# Reshaping a nanobody against an anti-sigma F factor antagonist

The target is the anti-sigma F factor antagonist of a Clostridiaceae bacterium, from a family that helps regulate sporulation. The site is mostly helical, with a nonpolar patch flanked by charged residues, many of them arginines.

Target sequence: MNLQVKFSNKGNILIVRLIGELDHHASDYVRRKIDGEMIKPTTKNIIFDLSNLSFMDSSGIGIIMGRYRAISRINGQIAVACSNAQILKLLEMSGISKVIQIFSDADKAVKSMLGVTKK

Starting nanobody: QVQLQESGGGLVQAGGSLTLSCAVSGLTFSDYDMGWFRQAPGKEREFVAAIFSLISFAYYTDSVKGRFTISRDNAKNTVFLQMNSLKPEDTAVYYCAASEDITDFFSGRLDAIYYWGQGTQVTVSS

Backbone model:
Amino acid sequence: MNLQVKFSNKGNILIVRLIGELDHHASDYVRRKIDGEMIKPTTKNIIFDLSNLSFMDSSGIGIIMGRYRAISRINGQIAVACSNAQILKLLEMSGISKVIQIFSDADKAVKSMLGVTKK
Amino acid sequence: QVQLQESGGGLVQAGGSLTLSCAVSGLTFSDYDMGWFRQAPGKEREFVAAIFSLISFAYYTDSVKGRFTISRDNAKNTVFLQMNSLKPEDTAVYYCAASEDITDFFSGRLDAIYYWGQGTQVTVSS
Repeated sequence: MNLQVKFSNKGNILIVRLIGELDHHASDYVRRKIDGEMIKPTTKNIIFDLSNLSFMDSSGIGIIMGRYRAISRINGQIAVACSNAQILKLLEMSGISKVIQIFSDADKAVKSMLGVTKK
Repeated sequence: QVQLQESGGGLVQAGGSLTLSCAVSGLTFSDYDMGWFRQAPGKEREFVAAIFSLISFAYYTDSVKGRFTISRDNAKNTVFLQMNSLKPEDTAVYYCAASEDITDFFSGRLDAIYYWGQGTQVTVSS
């Protein structure tokens, strides 16, 4: 499996860093890792950092949107950080950008969420 | 109680078309992603197509891409499968399924999908 999932936190923001290739073979592993981390009571918001992905297919859209629904149930925010042109095209074609804001990097996504939560 | 009721199956000649419908009651339809599976005799139930509730994105198994189209009508609580250019190998019982997490349809873990219809038979003759 050519995929790693790494987590970091900024307050109540969970940052999910995906490294390698995210396809349907990796999707169950990735989903289980993220869901295990999201159940912590301190998690309110989530950022998917896709900056280190070399490949993503449509199964990645499902993972992001399933977590979007879960975070929305607790009135949290979700964002995606991505600069890879091929993955950005998939995100746009899927319509995900209509419901989830996409940033060029995770630091920008964090700053946007802290601006909303600070008010 | 939740009910998923498929309809529209039948006998059709190869190259023909059918539209399957699945009427859903007992749940908040807009909260659920919808999918179609099929099972030929002696075979495992396999994924066919799925459609997300919150975005207009659809997923298809490779063997039906370009021939099948999944759609949903939230006002009628109904999901559809338009099947064109049907082949004898499309012969199966077709099942409607509902899940709050569309990745349940891709995981190969059919026991993770809690809501299923009773199925509708599609038979494609040569």

All structures and binding outcomes here come from computation, and none has been measured.

At the start, the binder's CDR2 loop rests on target Ser58, Met65, Tyr68, Ser94 and Ile96. CDR1 meets target Arg69, while CDR3 covers target Gly62 and Ile63 and pairs acidic side chains with target Arg31 and Arg67. Each design makes swaps in the baseline, the best binder so far, and is compared with it.

## 1. D31S+E100D+S107L

With D31S+E100D+S107L, predicted binding is stronger. Binder Asp100 keeps the backbone hydrogen bond to target Arg69 and adds a salt bridge to target Arg73. Leu107 lies against target Ser27 and Asp28, where serine hardly reached, while Ser31 gives up a backbone hydrogen bond to target Arg69.

The gains plausibly outweigh that loss, though no swap can be credited alone. All three enter the baseline.

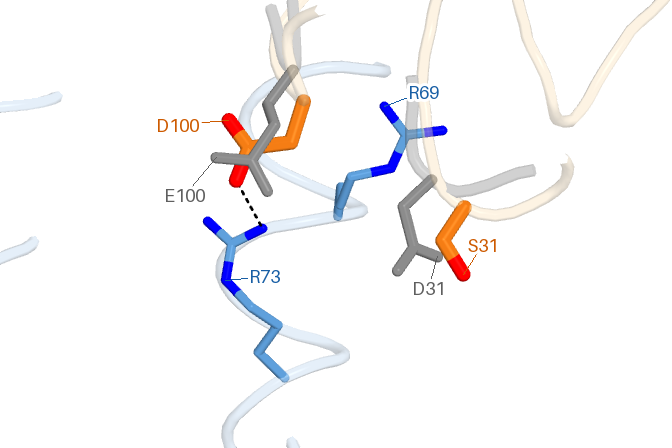
E100D and D31S are shown with old side chains in gray, new ones in orange, and target Arg69 and Arg73 in blue. Here and below, any dashes link polar atoms that lie close in one sampled model; some don't hold up in repeat predictions, and the text doesn't count them.

## 2. T103E+L107W

T103E+L107W makes predicted binding far weaker. In the baseline, Thr103 hydrogen-bonds to target Arg31 and fits against target Gly62 and Ile63, while Leu107 covers target Ser27 and Asp28. Both replacements are larger and may crowd these places, but the design cannot be placed reliably on the target. The baseline stays.

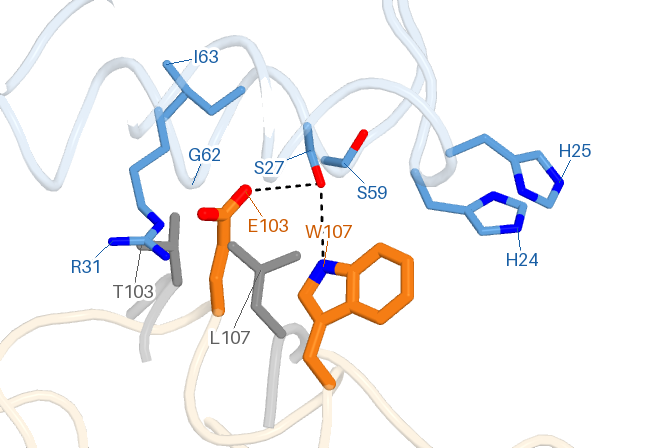
T103E and L107W appear with target Ser27, Arg31, Gly62 and Ile63.

## 3. D100H+D104V+R109H

Predicted binding is about the same after D100H+D104V+R109H. His100 keeps the backbone bond to target Arg69 and trades the salt bridge to target Arg73 for a hydrogen bond and packing. Val104 loses the salt bridge to target Arg31. His109 removes a like charge near that arginine and hydrogen-bonds to target Asp28.

Either losses and gains cancel or these salt bridges matter little. The swaps are not kept.

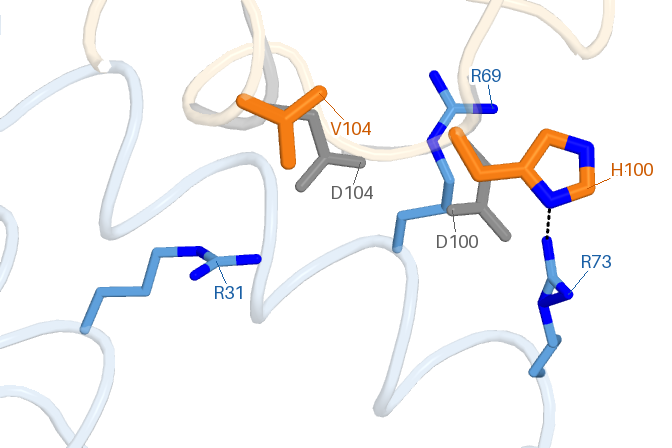
D100H and D104V are drawn with target Arg31, Arg69 and Arg73.

## 4. I55D+L107E

For I55D+L107E, predicted binding is much weaker. Binder Ile55 sits against target Met65 and Gly95, whereas Asp55 only grazes the surface. Glu107 gains hydrogen bonds and a salt bridge to target Arg31, but lies near the negative target Asp28. Binder Thr103 also loses touch with target Gly62.

Charged groups are costly to pull out of water, which may explain why they substitute poorly for these nonpolar contacts. Both swaps are dropped.

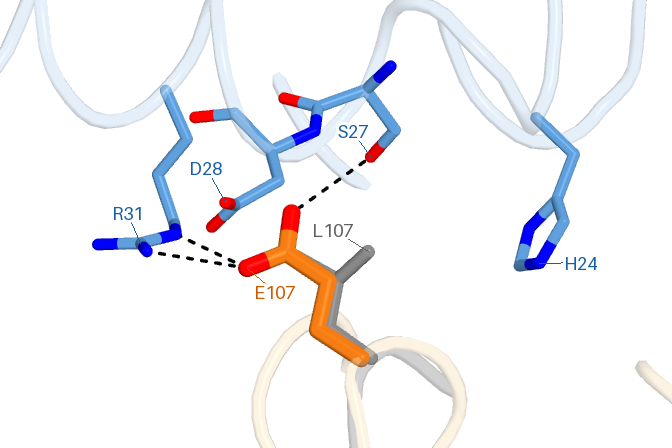
L107E is shown among target His24, Ser27, Asp28 and Arg31.

## 5. F57Y+Y59F+D100G

F57Y+Y59F+D100G leaves predicted binding essentially unchanged. Both rings still touch target Ser58, although Phe59 lacks the hydroxyl that bonded to the target backbone. Gly100 loses the salt bridge to target Arg73 but retains the backbone bond to target Arg69, and binder Ile55 gains contact with target Ile96. The side chain at binder position 100 appears dispensable here. The baseline holds.

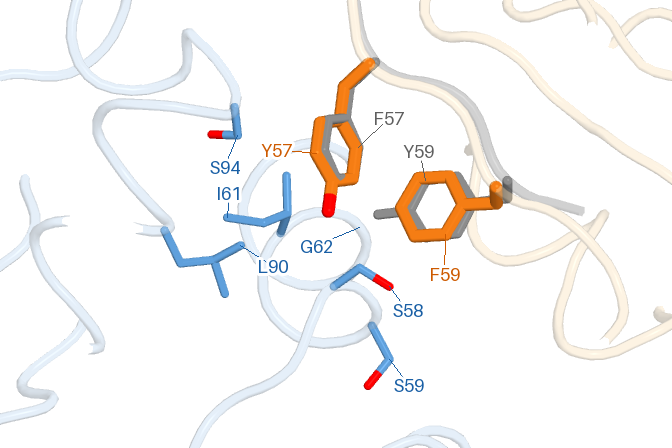
F57Y and Y59F appear beside target Ser58, Ile61, Gly62 and Ser94.

## 6. S53N+F57L

With S53N+F57L, predicted binding stays about level. Asn53 hydrogen-bonds to target Arg69 just as serine does. Leu57 touches target Ile61 in place of the ring's contacts with target Ser58 and Ser94. These look like even exchanges, and neither is carried forward.

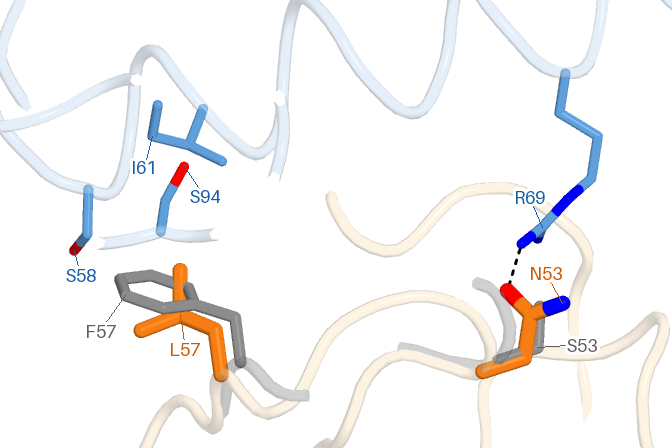
F57L and S53N are drawn with target Ser58, Ile61, Arg69 and Ser94.

## 7. F52W+T103N

Predicted binding becomes far weaker with F52W+T103N. Baseline Phe52 rests on target Ile61 and Met65, and Thr103 on target Gly62 and Ile63. Tryptophan may be too bulky, and asparagine lacks threonine's methyl group, but no dependable structure emerges to check either idea. The design is set aside.

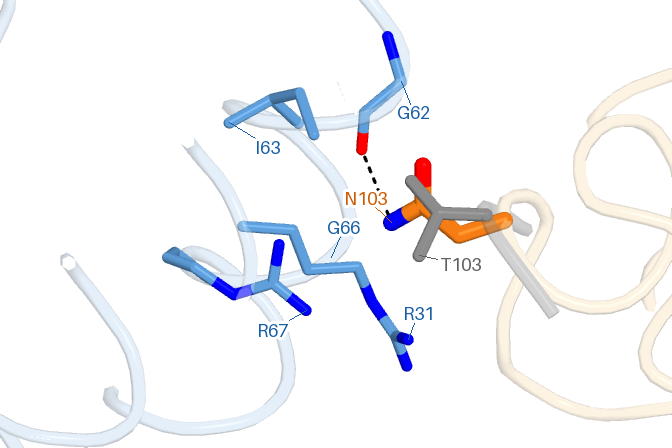
T103N is shown with target Arg31, Gly62, Ile63 and Arg67.

## 8. D33P+S99T+D104G

D33P+S99T+D104G gives much weaker predicted binding. The swaps remove the acids that pair with target Arg69 and Arg31, from binder positions 33 and 104 respectively; Ser99 has little contact to lose. Proline and glycine could also alter the loops' shapes. The design's placement is uncertain, so the cause stays open and the baseline stands.

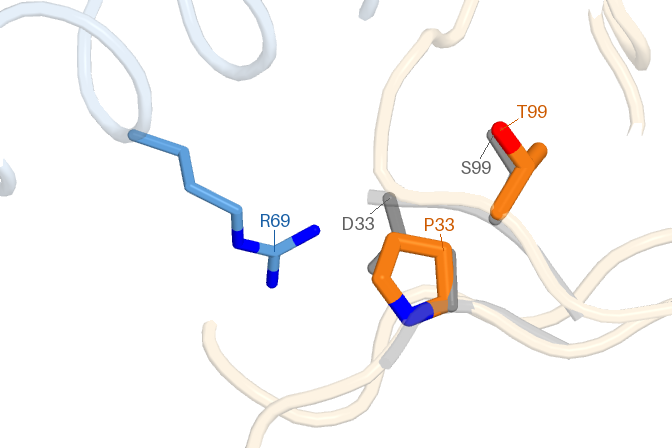
D33P and S99T appear near target Arg69, with the variant overlaid on the baseline's pose.

## 9. L54T+D104E+L107I

After L54T+D104E+L107I, predicted binding is far weaker. Glu104 preserves the salt bridge to target Arg31, and Ile107 still covers target Ser27 and Asp28. Thr54, smaller and more polar than leucine, loses the close fit against target Met65 and Tyr68. That is the likeliest cause, although it is not tested alone. Nothing is kept.

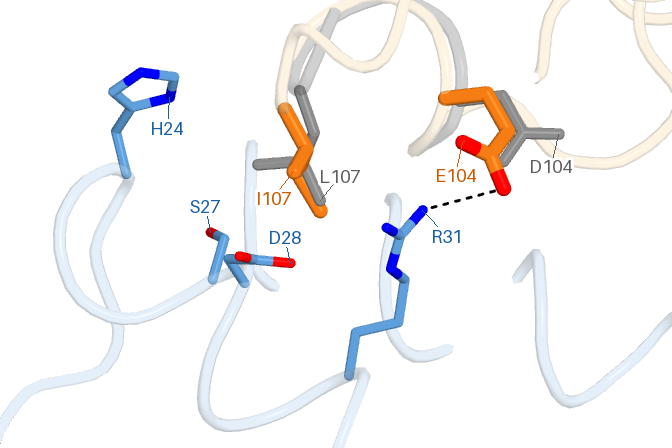
L107I and D104E are drawn beside target His24, Ser27, Asp28 and Arg31.

## 10. D100I+D101G

Much weaker predicted binding follows D100I+D101G. No trustworthy pose results, but the swaps remove the acids pairing binder position 100 with target Arg73, and 101 with target Arg31 and Arg67. Since position 100 has accepted histidine and glycine, suspicion falls on losing Asp101, though isoleucine may also fit poorly. The baseline remains.

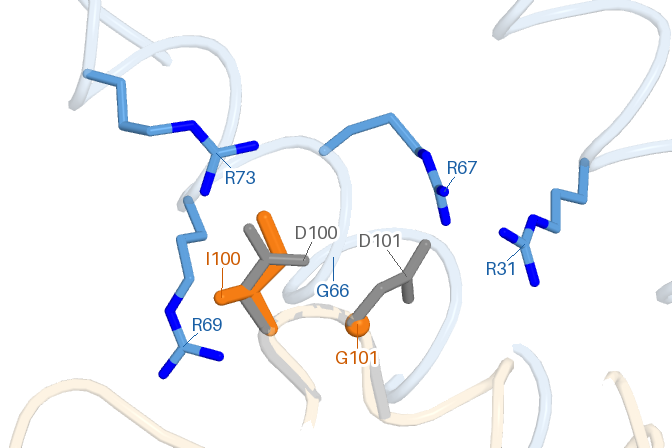
D100I and D101G are superimposed on the baseline's pose, with target Arg31, Arg67, Arg69 and Arg73.

## 11. D101N+L107V

With D101N+L107V, predicted binding is far weaker. Asparagine nearly matches binder Asp101 in shape but cannot form its salt bridges, so this result and design 10 suggest that the charge matters. Valine also shortens the side chain facing target Ser27 and Asp28, and the model is too uncertain to separate the effects. Both swaps are discarded.

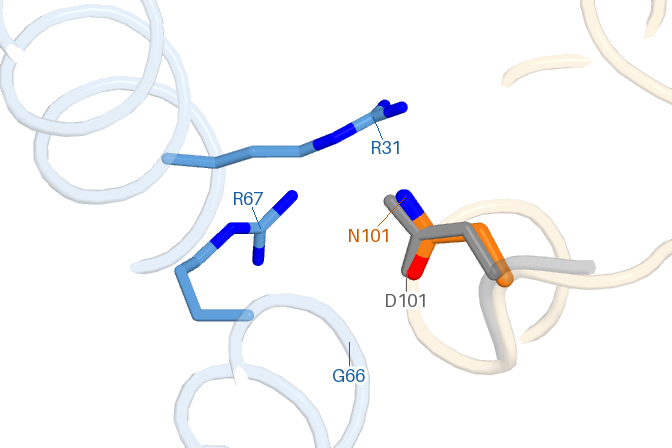
D101N is shown with target Arg31, Gly66 and Arg67.

## 12. T103E+D104T+F106S

T103E+D104T+F106S leaves predicted binding much weaker. Glu103 abandons threonine's contacts and pairs with target Arg67, while binder Asp101 loses its own bridge to that residue. Thr104 and Ser106 make no lasting contact, and binder Tyr59 and Ile102 lose packing too.

The new salt bridge seems to displace an existing one, so an extra acid near arginines need not help. The baseline is unchanged.

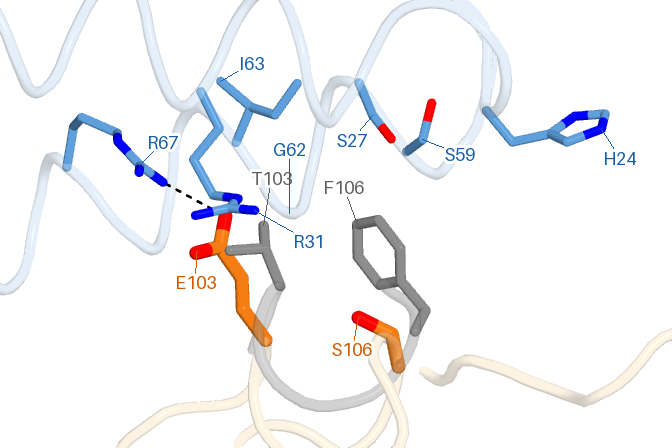
T103E and F106S appear with target Arg31, Ser59, Gly62, Ile63 and Arg67.

## 13. S53W+G108N

Predicted binding is stronger with S53W+G108N. Trp53 exchanges serine's hydrogen bond to target Arg69 for broad contact with target Met65, Tyr68 and Arg69. A large flat ring suits methionine, tyrosine and the long arginine side chain. Binder Leu54 also reaches target Val99.

Position 108 has no stable contact before or after, making tryptophan the likelier contributor. Both swaps join the baseline.

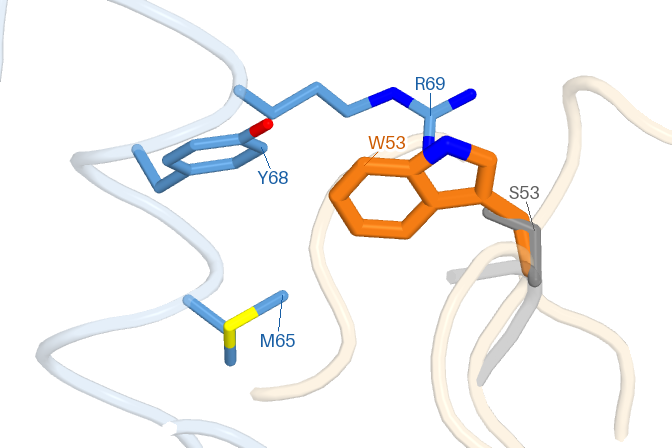
S53W is drawn with target Met65, Tyr68 and Arg69.

## 14. Y32D+F57Y

Y32D+F57Y makes predicted binding weaker. Locally, little changes: position 32 still brushes target Arg69, and Tyr57 keeps its contacts with target Ser58 and Ser94. However, binder Trp53 loses its packing, and polar contacts gained by CDR3 apparently do not compensate.

Because F57Y is tolerated in design 5, one inference is that binder Tyr32 helps position Trp53. Neither swap is kept.

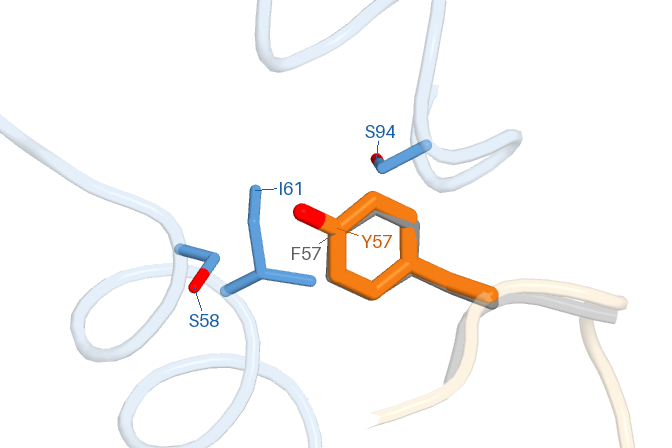
F57Y is shown beside target Ser58, Ile61 and Ser94.

## 15. W53G+F105L+F106I

For W53G+F105L+F106I, predicted binding is weaker. Glycine removes the ring lying across target Met65, Tyr68 and Arg69, and binder Leu54 loses target Val99. Ile106 keeps target Ser59 but loses target Gly62, while position 105 stays out of steady contact. This fits a useful role for Trp53 without isolating it. The baseline stays.

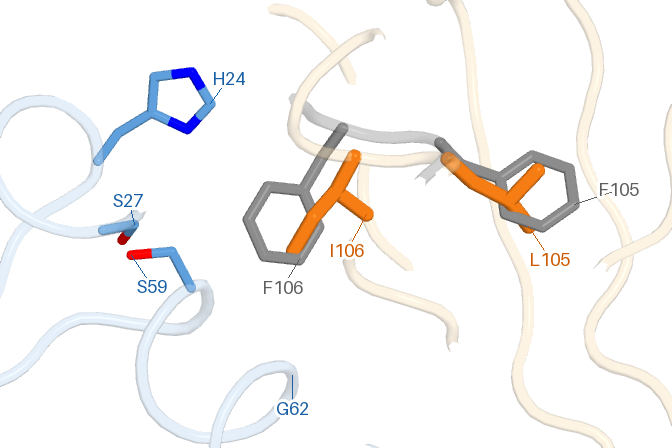
F106I and F105L appear with target His24, Ser27, Ser59 and Gly62.

## 16. F52D+F106L

With F52D+F106L, predicted binding is stronger. Binder Phe52 lay against target Ile61, Gly62 and Met65, and Phe106 against target Ser59 and Gly62; their replacements only skim the surface. Meanwhile, binder Ile55 gains target Ile96, and Tyr59 settles against target Gly62.

Smaller side chains may let their neighbors sit closer, but the contacts do not clearly explain the gain. Both swaps are kept.

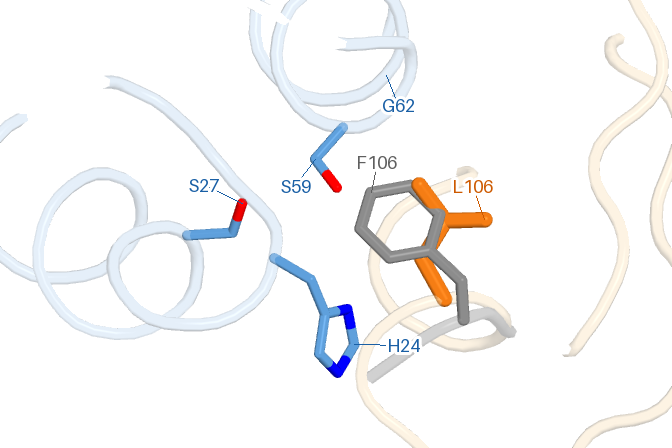
F106L is drawn with target His24, Ser27, Ser59 and Gly62.

## What the target favors

Design 16 is the best overall, carrying D31S+F52D+S53W+E100D+F106L+S107L+G108N. Its predicted binding is far stronger than the starting nanobody's, and its interface is modelled with confidence.

Final sequence: QVQLQESGGGLVQAGGSLTLSCAVSGLTFSSYDMGWFRQAPGKEREFVAAIDWLISFAYYTDSVKGRFTISRDNAKNTVFLQMNSLKPEDTAVYYCAASDDITDFLLNRLDAIYYWGQGTQVTVSS

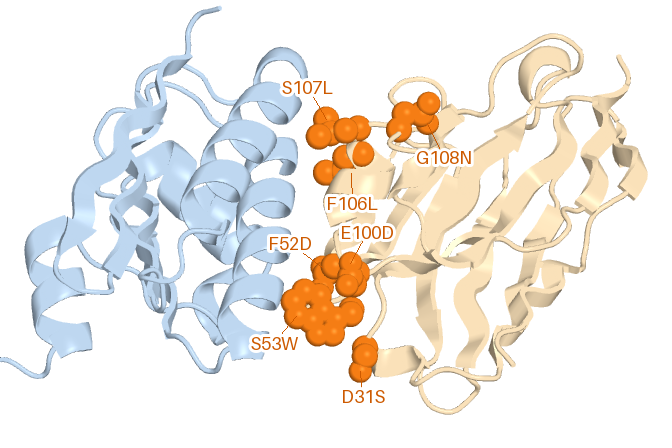
The whole final complex shows the target in pale blue, the binder in pale orange, and side chains that differ from the start as orange spheres.

The predictions favor a nonpolar CDR2 surface around target Met65: tryptophan at binder position 53, leucine at 54 and isoleucine at 55. Binder position 57 accepts an aromatic ring or leucine, and 59 either tyrosine or phenylalanine. In CDR3, they favor Ile102 and compact Thr103 over target Gly62 and Ile63, with Leu107 against target Ser27 and Asp28.

Acids appear most useful at binder position 101, facing target Arg67, and possibly 33, facing target Arg69. Binder position 100 is more permissive, perhaps because its backbone supplies a hydrogen bond.

The predictions disfavor designs that neutralize binder Asp101, make 54 or 55 polar, put glutamate or asparagine at 103, or replace Tyr32 with aspartate, although each lesson comes from combined swaps. Bulk is favored selectively: the best design has a large ring at 53 and smaller side chains at 52 and 106.